# Antibody variants against a staphylococcal YxeA family protein

The antibody Fv covered a surface of the Staphylococcus YxeA family protein made mostly of loops, with a short stretch of strand alongside. This patch mixed aromatic rings with polar and charged side chains. All structures and outcomes described here were computed, and none was measured in an experiment.

Target sequence: MIKKETSYAIVKLNTQYYQDLSIYSKQGEKRSYKVSFNGYNPSEQYVKLKHKGTYVEHIEYISKQSFPSLK

Starting design: VH: QVQLVQSGAEVKKPGASVKVSCKASGYTFTRSVMHWVRQAPGQGLEWMGRIYANEGNTKYAPRLQDRVTMTRDTSTSTVYMELSSLRSEDTAVYYCARDGTSSVFDYWGQGTTVTVSS VL: DVVMTQSPLSLPVTLGQPASISCKSSQSLVLSNGFNLLHWFQQRPGQSPRRLIYKVSNLDSGVPDRFSGSGSGTDFTLKISRVEAEDVGVYYCMQPLWDPPTFGQGTRLEIK

Modelled complex:
């Protein structure tokens, strides 16, 4: 069973289709794999996602202030 | 259960406008994207555009950009597609279809037949 | 826009016989992790399209296992091992990788 994780990503503006993105832990560490998923707000770029491996179940847009510092 | 329920069939004359509705239920409406796709009799699927239900921004197929307007009402979880300056070649079945987070076009409305005749 | 080309466009099949539909894309549909973003839709007469297969070979819920998909890169195939009367309709491939999403022209499957 693949465990559910929370990760963070910076997405491209003006599109909803996010392909081959690097994702990061809440400590800002890059995960070893990339993910693809769909957005619902093309004017936002900071995303918190819930996923099982490369399968993204849920996303939400968060403020820059809430986004973790990347290492 | 996700459902997309569209308004009923329309008969219009050339030059008029039509507004088709698509009411969503069974998911978080504001965290989704709705596409409109039409199908002329005996023809394939033509993408018309999409609306982001969150803030209401849109992207339209260039061929239709001058004549199509998509809007939404978050209080009723309903998307609208309005096509103006109708022509006989706009006769088609109009579908709404949504995206999920890891899935595209996974649920479709039942379709709305629009007939444009003189 | 990415062009999706299906063949044949018309496919008469004898009941119980296999059917095969080809889809070719004008650009690669491969992600860096090896998955291909190619989907198949079925439209029965008088009905809305429904998604049948996602990501080349994964059956959507409720789709019989006589349906299968294969392919990679730019060349993809939908197969029905034994055609049944309920399979009559039009089949579309679609790619969501390149914006805007685009559909093939459709393949009309009929029982002869």
């Amino acid at each position: 069973m693949i465990k559910k994780e929370t990760s963070y990503a910076i997405v491209k503006l003006n599109t909803q289709y996010y392909q081959d993105l690097s994702i990061y832990s809440k400590q800002g560490e890059k995960r070893s794999y990339k993910v693809s998923f769909n957005g619902y707000n093309p004017s936002e770029q900071y995303v918190k996602l819930k996923h099982k491996g490369t399968y993204v179940e849920h996303i939400e847009y968060i403020s820059k202030q809430s986004f973790p510092s990347l290492k | 259960q996700v459902q997309l329920v569209q308004s009923g069939a329309e008969v219009k004359k050339p030059g008029a406008s039509v507004k088709v509705s698509c009411k969503a239920s069974g998911y978080t409406f504001t965290r989704s994207v709705m596409h409109w796709v039409r199908q002329a009799p005996g023809q394939g699927l033509e993408w018309m555009g999409r609306i982001y239900a969150n803030e209401g921004n849109t992207k339209y197929a260039p061929r239709l950009q001058d004549r199509v307007t998509m809007t939404r009402d978050t209080s009723t979880s309903t998307v609208y597609m309005e096509l103006s300056s109708l022509r006989s070649e706009d006769t088609a079945v109009y579908y709404c279809a949504r995206d999920g987070t890891s899935s595209v076009f996974d649920y479709w409305g039942q379709g709305t037949t629009v007939t444009v005749s003189s | 826009d990415v062009v999706m080309t299906q063949s044949p466009l018309s496919l008469p099949v004898t009941l119980g016989q296999p059917a095969s539909i080809s889809c070719k894309s004008s650009q690669s549909l491969v992600l860096s992790n090896g998955f291909n973003l190619l989907h198949w839709f079925q439209q029965r007469p008088g009905q809305s399209p429904r998604r049948l297969i996602y990501k080349v070979s994964n059956l959507d819920s409720g789709v019989p296992d006589r349906f299968s998909g294969s392919g990679s890169g730019t060349d993809f195939t939908l197969k029905i091992s034994r055609v049944e009367a309920e399979d009559v309709g039009v089949y579309y491939c679609m790619q969501p990788l390149w914006d805007p999403p685009t559909f093939g022209q459709g393949t009309r499957l009929e029982i002869k």

Residues are numbered sequentially along each chain, not by an antibody scheme. Those marked heavy or light belong to the binder.

## Light Asp99Ile

Swapping light Asp99 in CDR-L3 for isoleucine made predicted binding much weaker than that of the starting design. The aspartate had only grazed target Thr15 and Tyr17, yet the mutant could not be placed reliably on the target. Such marginal contacts did not explain the loss.

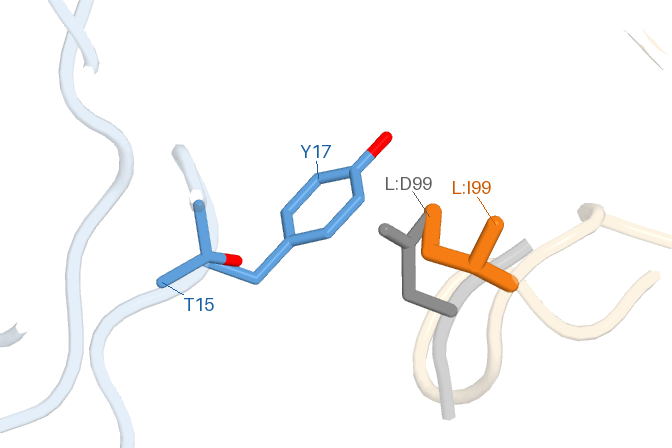
Light Asp99Ile overlaid on the earlier pose near target Thr15 and Tyr17, with the old side chain gray, the new one orange and target residues blue. Only one of the repeated predictions is pictured each time, with dashes for its possible hydrogen bonds; some don't hold up in repeat predictions, and the text doesn't count them.

## Heavy Ser102Ile

The heavy Ser102Ile mutant, in CDR-H3, ranked far worse than the starting design. Serine had rested against target Tyr55 and hydrogen-bonded to the backbone of target Val56. Isoleucine gave no dependable binding geometry, perhaps because it is bulkier and lacks the hydroxyl for that bond.

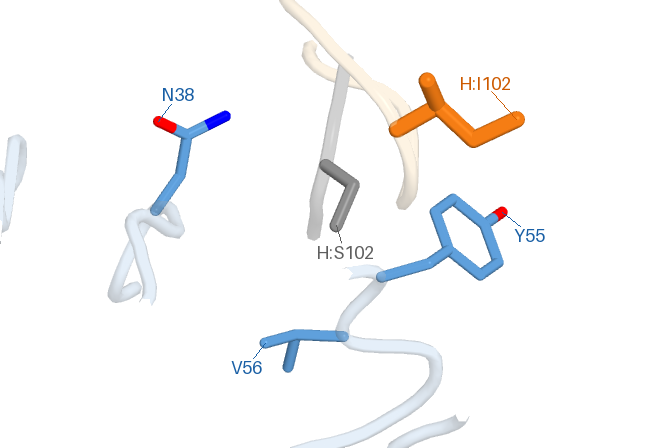
Heavy Ser102Ile overlaid on the earlier pose beside target Asn38, Tyr55 and Val56.

## Heavy Glu55Thr

Heavy Glu55Thr, in CDR-H2, was expected to enhance affinity greatly, and this mutant became the working design. Glutamate had hydrogen-bonded to target Asn41 and Ser43 but lay near the like-charged target Glu44. Threonine gave up those bonds and stayed against Asn41, while heavy Tyr52 gained contact with that residue and light Pro101 with target Tyr17. Relief of charge repulsion probably outweighed the lost bonds.

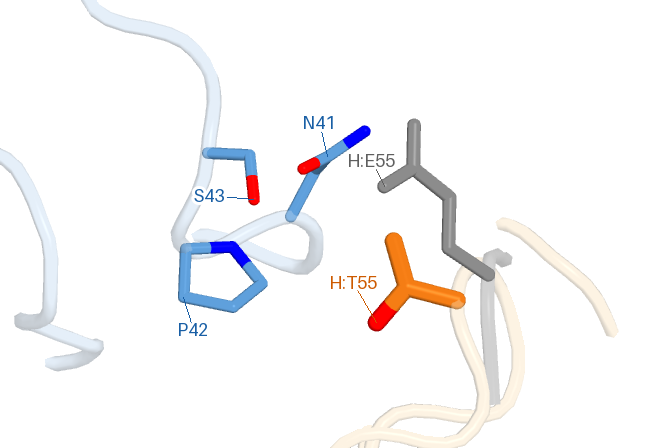
Heavy Glu55Thr with target Asn41, Pro42 and Ser43.

## Heavy Arg31Asn

With heavy Arg31Asn in CDR-H1, predicted binding was far weaker than in the working design. Arginine had lain against target Tyr40 and His58 and hydrogen-bonded to the histidine. The mutant had no clear placement, possibly because asparagine was too short to span these rings.

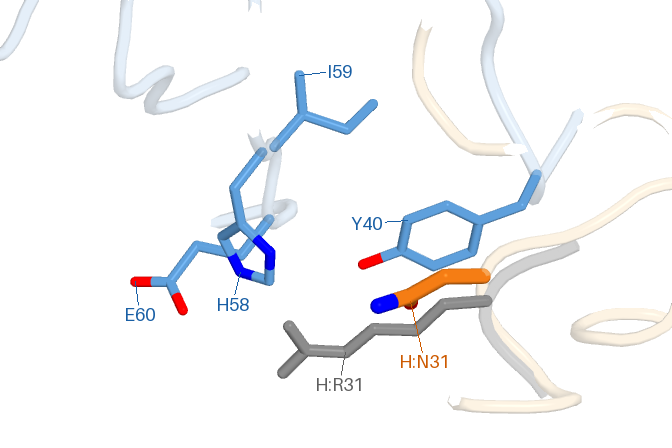
Heavy Arg31Asn overlaid on the earlier pose near target Tyr40, His58 and Ile59.

## Heavy Gly100Leu

The CDR-H3 swap heavy Gly100Leu ranked better and joined heavy Thr55 in the working design. Both glycine and leucine bonded to target Asn38 through their backbone, so the changes lay elsewhere. Heavy Arg31 gained hydrogen bonds to target Tyr40 and the Ile59 backbone, heavy Thr101 shifted from target Glu57 and His58 to Ile59, and heavy Tyr52 lost touch with target Asn41. Leucine may have acted indirectly by restricting the loop's flexibility.

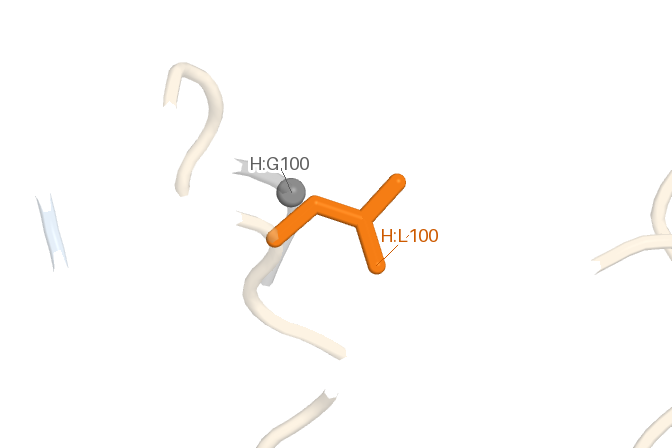
Heavy Gly100Leu, with no target residue near enough to be drawn.

## Light Ser32Ala and light Pro101Leu

Together, light Ser32Ala in CDR-L1 and light Pro101Leu in CDR-L3 were expected to reduce affinity sharply. Alanine kept the backbone hydrogen bond to target Asp20 but replaced the hydroxyl's bond with simple packing, and light Leu31 lost contact with Asp20. Leucine at light 101, like proline, only brushed target Tyr17. The missing hydroxyl was a plausible cause, although neither swap was tested alone.

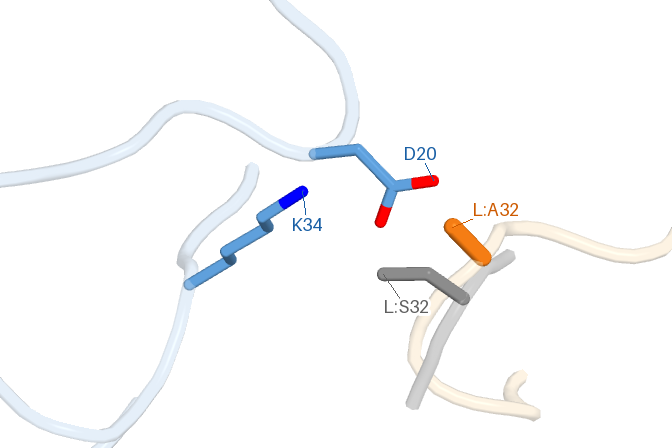
Light Ser32Ala with target Asp20 and Lys34.

## Heavy Asn57Tyr

Replacing heavy Asn57 in CDR-H2 with tyrosine gave a mutant that ranked worse than the working design. Both side chains sat against target Pro42. The larger ring found no new partner, and the contacts left the decline unexplained.

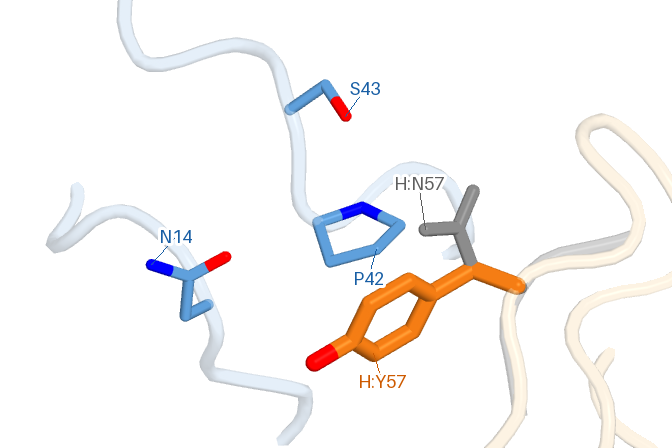
Heavy Asn57Tyr with target Asn14, Pro42 and Ser43.

## Heavy Tyr52Asp and light Ser32Asp

Combining heavy Tyr52Asp in CDR-H2 with light Ser32Asp in CDR-L1 left predicted binding much weaker. The tyrosine had nestled among target Gln16, Tyr40 and Pro42, and the serine had bonded to target Asp20. No trustworthy complex emerged for the mutant. Either losing the ring or placing a negative charge beside Asp20 could have been responsible.

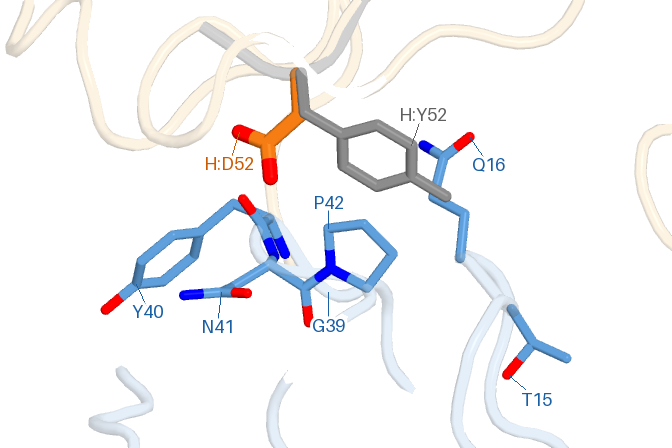
Heavy Tyr52Asp overlaid on the earlier pose among target Gln16, Tyr40 and Pro42.

## Heavy Arg31Tyr

Heavy Arg31Tyr, in CDR-H1, ranked far worse. Tyrosine still lay against target Tyr40 and His58 but lacked arginine's hydrogen bonds to them and to the Ile59 backbone. Heavy Asn54 also lost its bond to target Asn41, and heavy Thr101 its contact with target Ile59. Taken with the asparagine mutant, this suggested that the position needed arginine's combination of reach and hydrogen-bond donors.

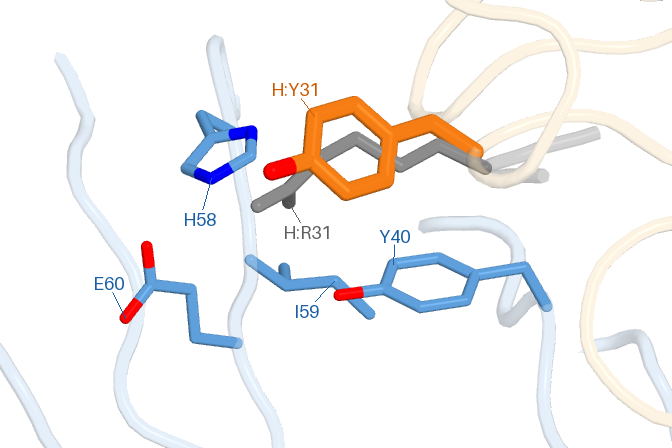
Heavy Arg31Tyr with target Tyr40, His58, Ile59 and Glu60.

## Heavy Arg31Glu and heavy Thr101Pro

Heavy Arg31Glu in CDR-H1, paired with heavy Thr101Pro in CDR-H3, was expected to reduce affinity greatly. Arginine had engaged target Tyr40, His58 and Ile59, while threonine had touched target Val56 and Ile59 and bonded backbone to backbone with Asn38. The mutant's position on the target was uncertain. Glutamate reverses the charge, and proline constrains the backbone and removes its amide hydrogen, but their effects could not be separated.

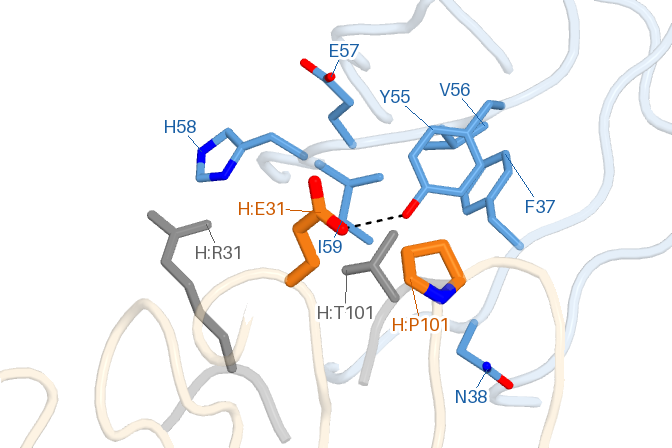
Heavy Thr101Pro and heavy Arg31Glu with target Asn38, Val56, His58 and Ile59.

## Heavy Ser102Arg

After the CDR-H3 swap heavy Ser102Arg, predicted binding was far weaker. Arginine preserved contact with target Tyr55 but not serine's bond to the Val56 backbone, and heavy Thr101 came away from target Val56 and Ile59. As with isoleucine, the result pointed to a site suited to a small hydroxyl side chain.

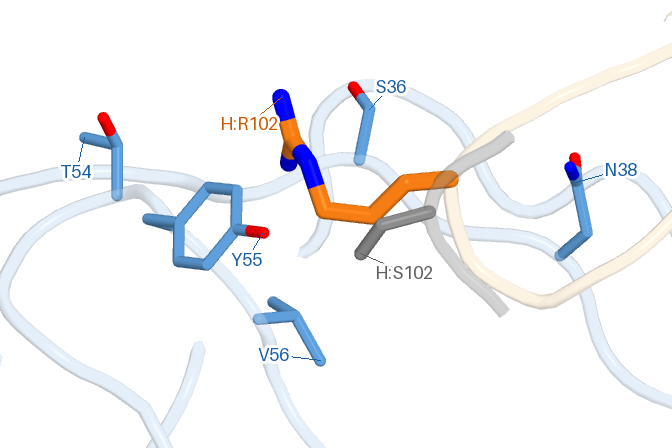
Heavy Ser102Arg with target Asn38, Thr54, Tyr55 and Val56.

## Light Ser32Asn and light Leu37Phe

The mutant carrying light Ser32Asn and light Leu37Phe, both in CDR-L1, ranked worse. Asparagine touched target Asp20 and kept the backbone bond to it, but did not reproduce serine's side-chain bond. At light 37, a faint contact with target Gln19 gave way to an equally faint one with target Ser36. Loss of the hydroxyl again fitted the outcome, though phenylalanine may have contributed.

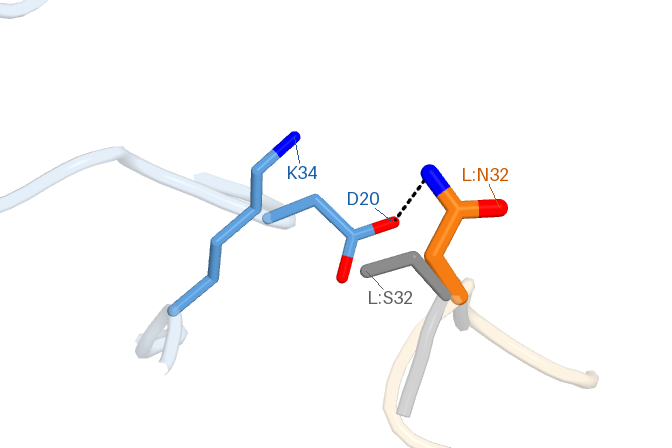
Light Ser32Asn with target Asp20 and Lys34.

## Heavy Asp99Glu

Lengthening heavy Asp99 in CDR-H3 to glutamate was expected to reduce affinity by a wide margin. In the working design, aspartate hydrogen-bonded to target Gln16 and Tyr17, whereas the mutant had no convincing bound arrangement. Since the charge was unchanged, the extra methylene probably put the carboxylate out of position.

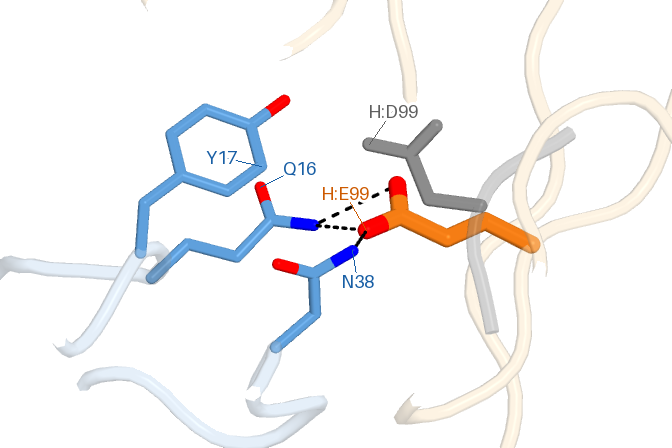
Heavy Asp99Glu overlaid on the earlier pose near target Gln16, Tyr17 and Asn38.

## Heavy Val33Thr

In CDR-H1, heavy Val33Thr made predicted binding much weaker. Threonine retained valine's packing against target Gln16 and added a hydrogen bond to it, while heavy Thr101 lost contact with target Ile59. The new bond may not have repaid the cost of removing a hydroxyl from water, but the contacts did not account for so large a drop.

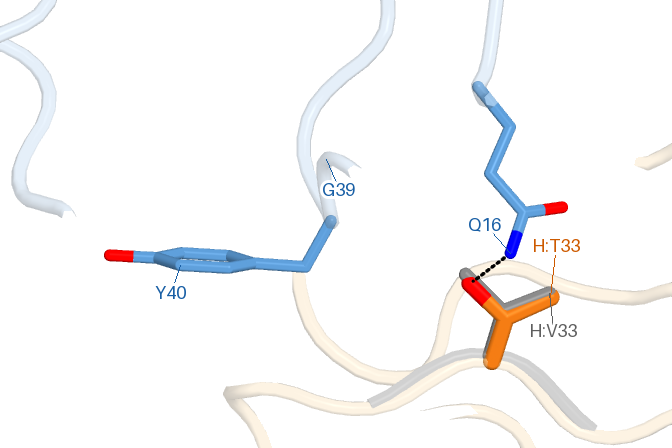
Heavy Val33Thr with target Gln16, Gly39 and Tyr40.

## Heavy Thr101Val and heavy Val104Phe

With heavy Thr101Val and heavy Val104Phe in CDR-H3, the mutant ranked better and became the working design. Valine at heavy 101 kept the backbone pairing with target Asn38 and the contact with Ile59, and lay against target Phe37 in place of Val56. Phenylalanine pressed against target Tyr17 and Asn38, which the old valine had scarcely reached.

Light Leu37 and light Leu97 also closed onto target Tyr17. That residue lost its hydrogen bonds with heavy His35 and heavy Asp99, and heavy Arg31 lost its bond to target Tyr40. Added nonpolar packing seemed to outweigh these losses, although neither swap could be credited alone.

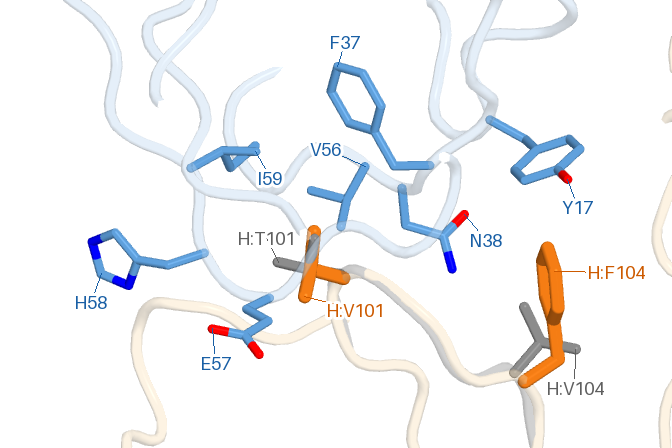
Heavy Thr101Val and heavy Val104Phe with target Tyr17, Phe37, Asn38 and Ile59.

## Heavy Glu55Thr, Gly100Leu, Thr101Val and Val104Phe combined

The best design overall carried these four heavy-chain swaps with an unchanged light chain. It ranked far better than the starting design, and its interface was modelled with confidence.

Final design: VH: QVQLVQSGAEVKKPGASVKVSCKASGYTFTRSVMHWVRQAPGQGLEWMGRIYANTGNTKYAPRLQDRVTMTRDTSTSTVYMELSSLRSEDTAVYYCARDLVSSFFDYWGQGTTVTVSS VL: DVVMTQSPLSLPVTLGQPASISCKSSQSLVLSNGFNLLHWFQQRPGQSPRRLIYKVSNLDSGVPDRFSGSGSGTDFTLKISRVEAEDVGVYYCMQPLWDPPTFGQGTRLEIK

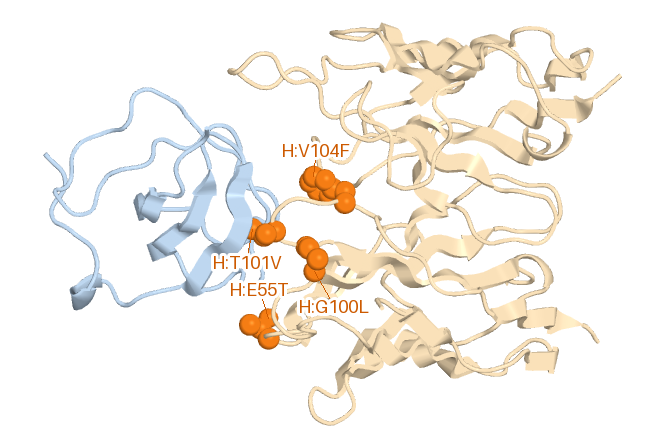
The final complex, with the target pale blue, the binder pale orange and side chains that differ from the start as orange spheres.

## What the target wants from a binder

The predictions favored a CDR-H3 whose backbone bonded to target Asn38, with leucine at heavy 100 and, as a pair, nonpolar heavy Val101 and Phe104 against target Phe37, Ile59 and Tyr17. They also favored neutral threonine at heavy 55, near target Glu44.

Around these, the preferred polar contacts were specific: a long arginine at heavy 31 for target His58, a short acid at heavy 99 for target Gln16, and a small hydroxyl at heavy 102 for the target Val56 backbone. Nonpolar heavy Val33 suited the packing against Gln16. The ring of heavy Tyr52 and the hydroxyl of light Ser32 also appeared worth keeping, though both were changed only in double mutants.

The predictions argued against an acid at heavy 55, bulk at heavy 102, tyrosine at heavy 57 and isoleucine at light 99. They also cautioned against judging a swap by hydrogen bonds alone, since giving some up could accompany a better rank and adding one a far worse rank.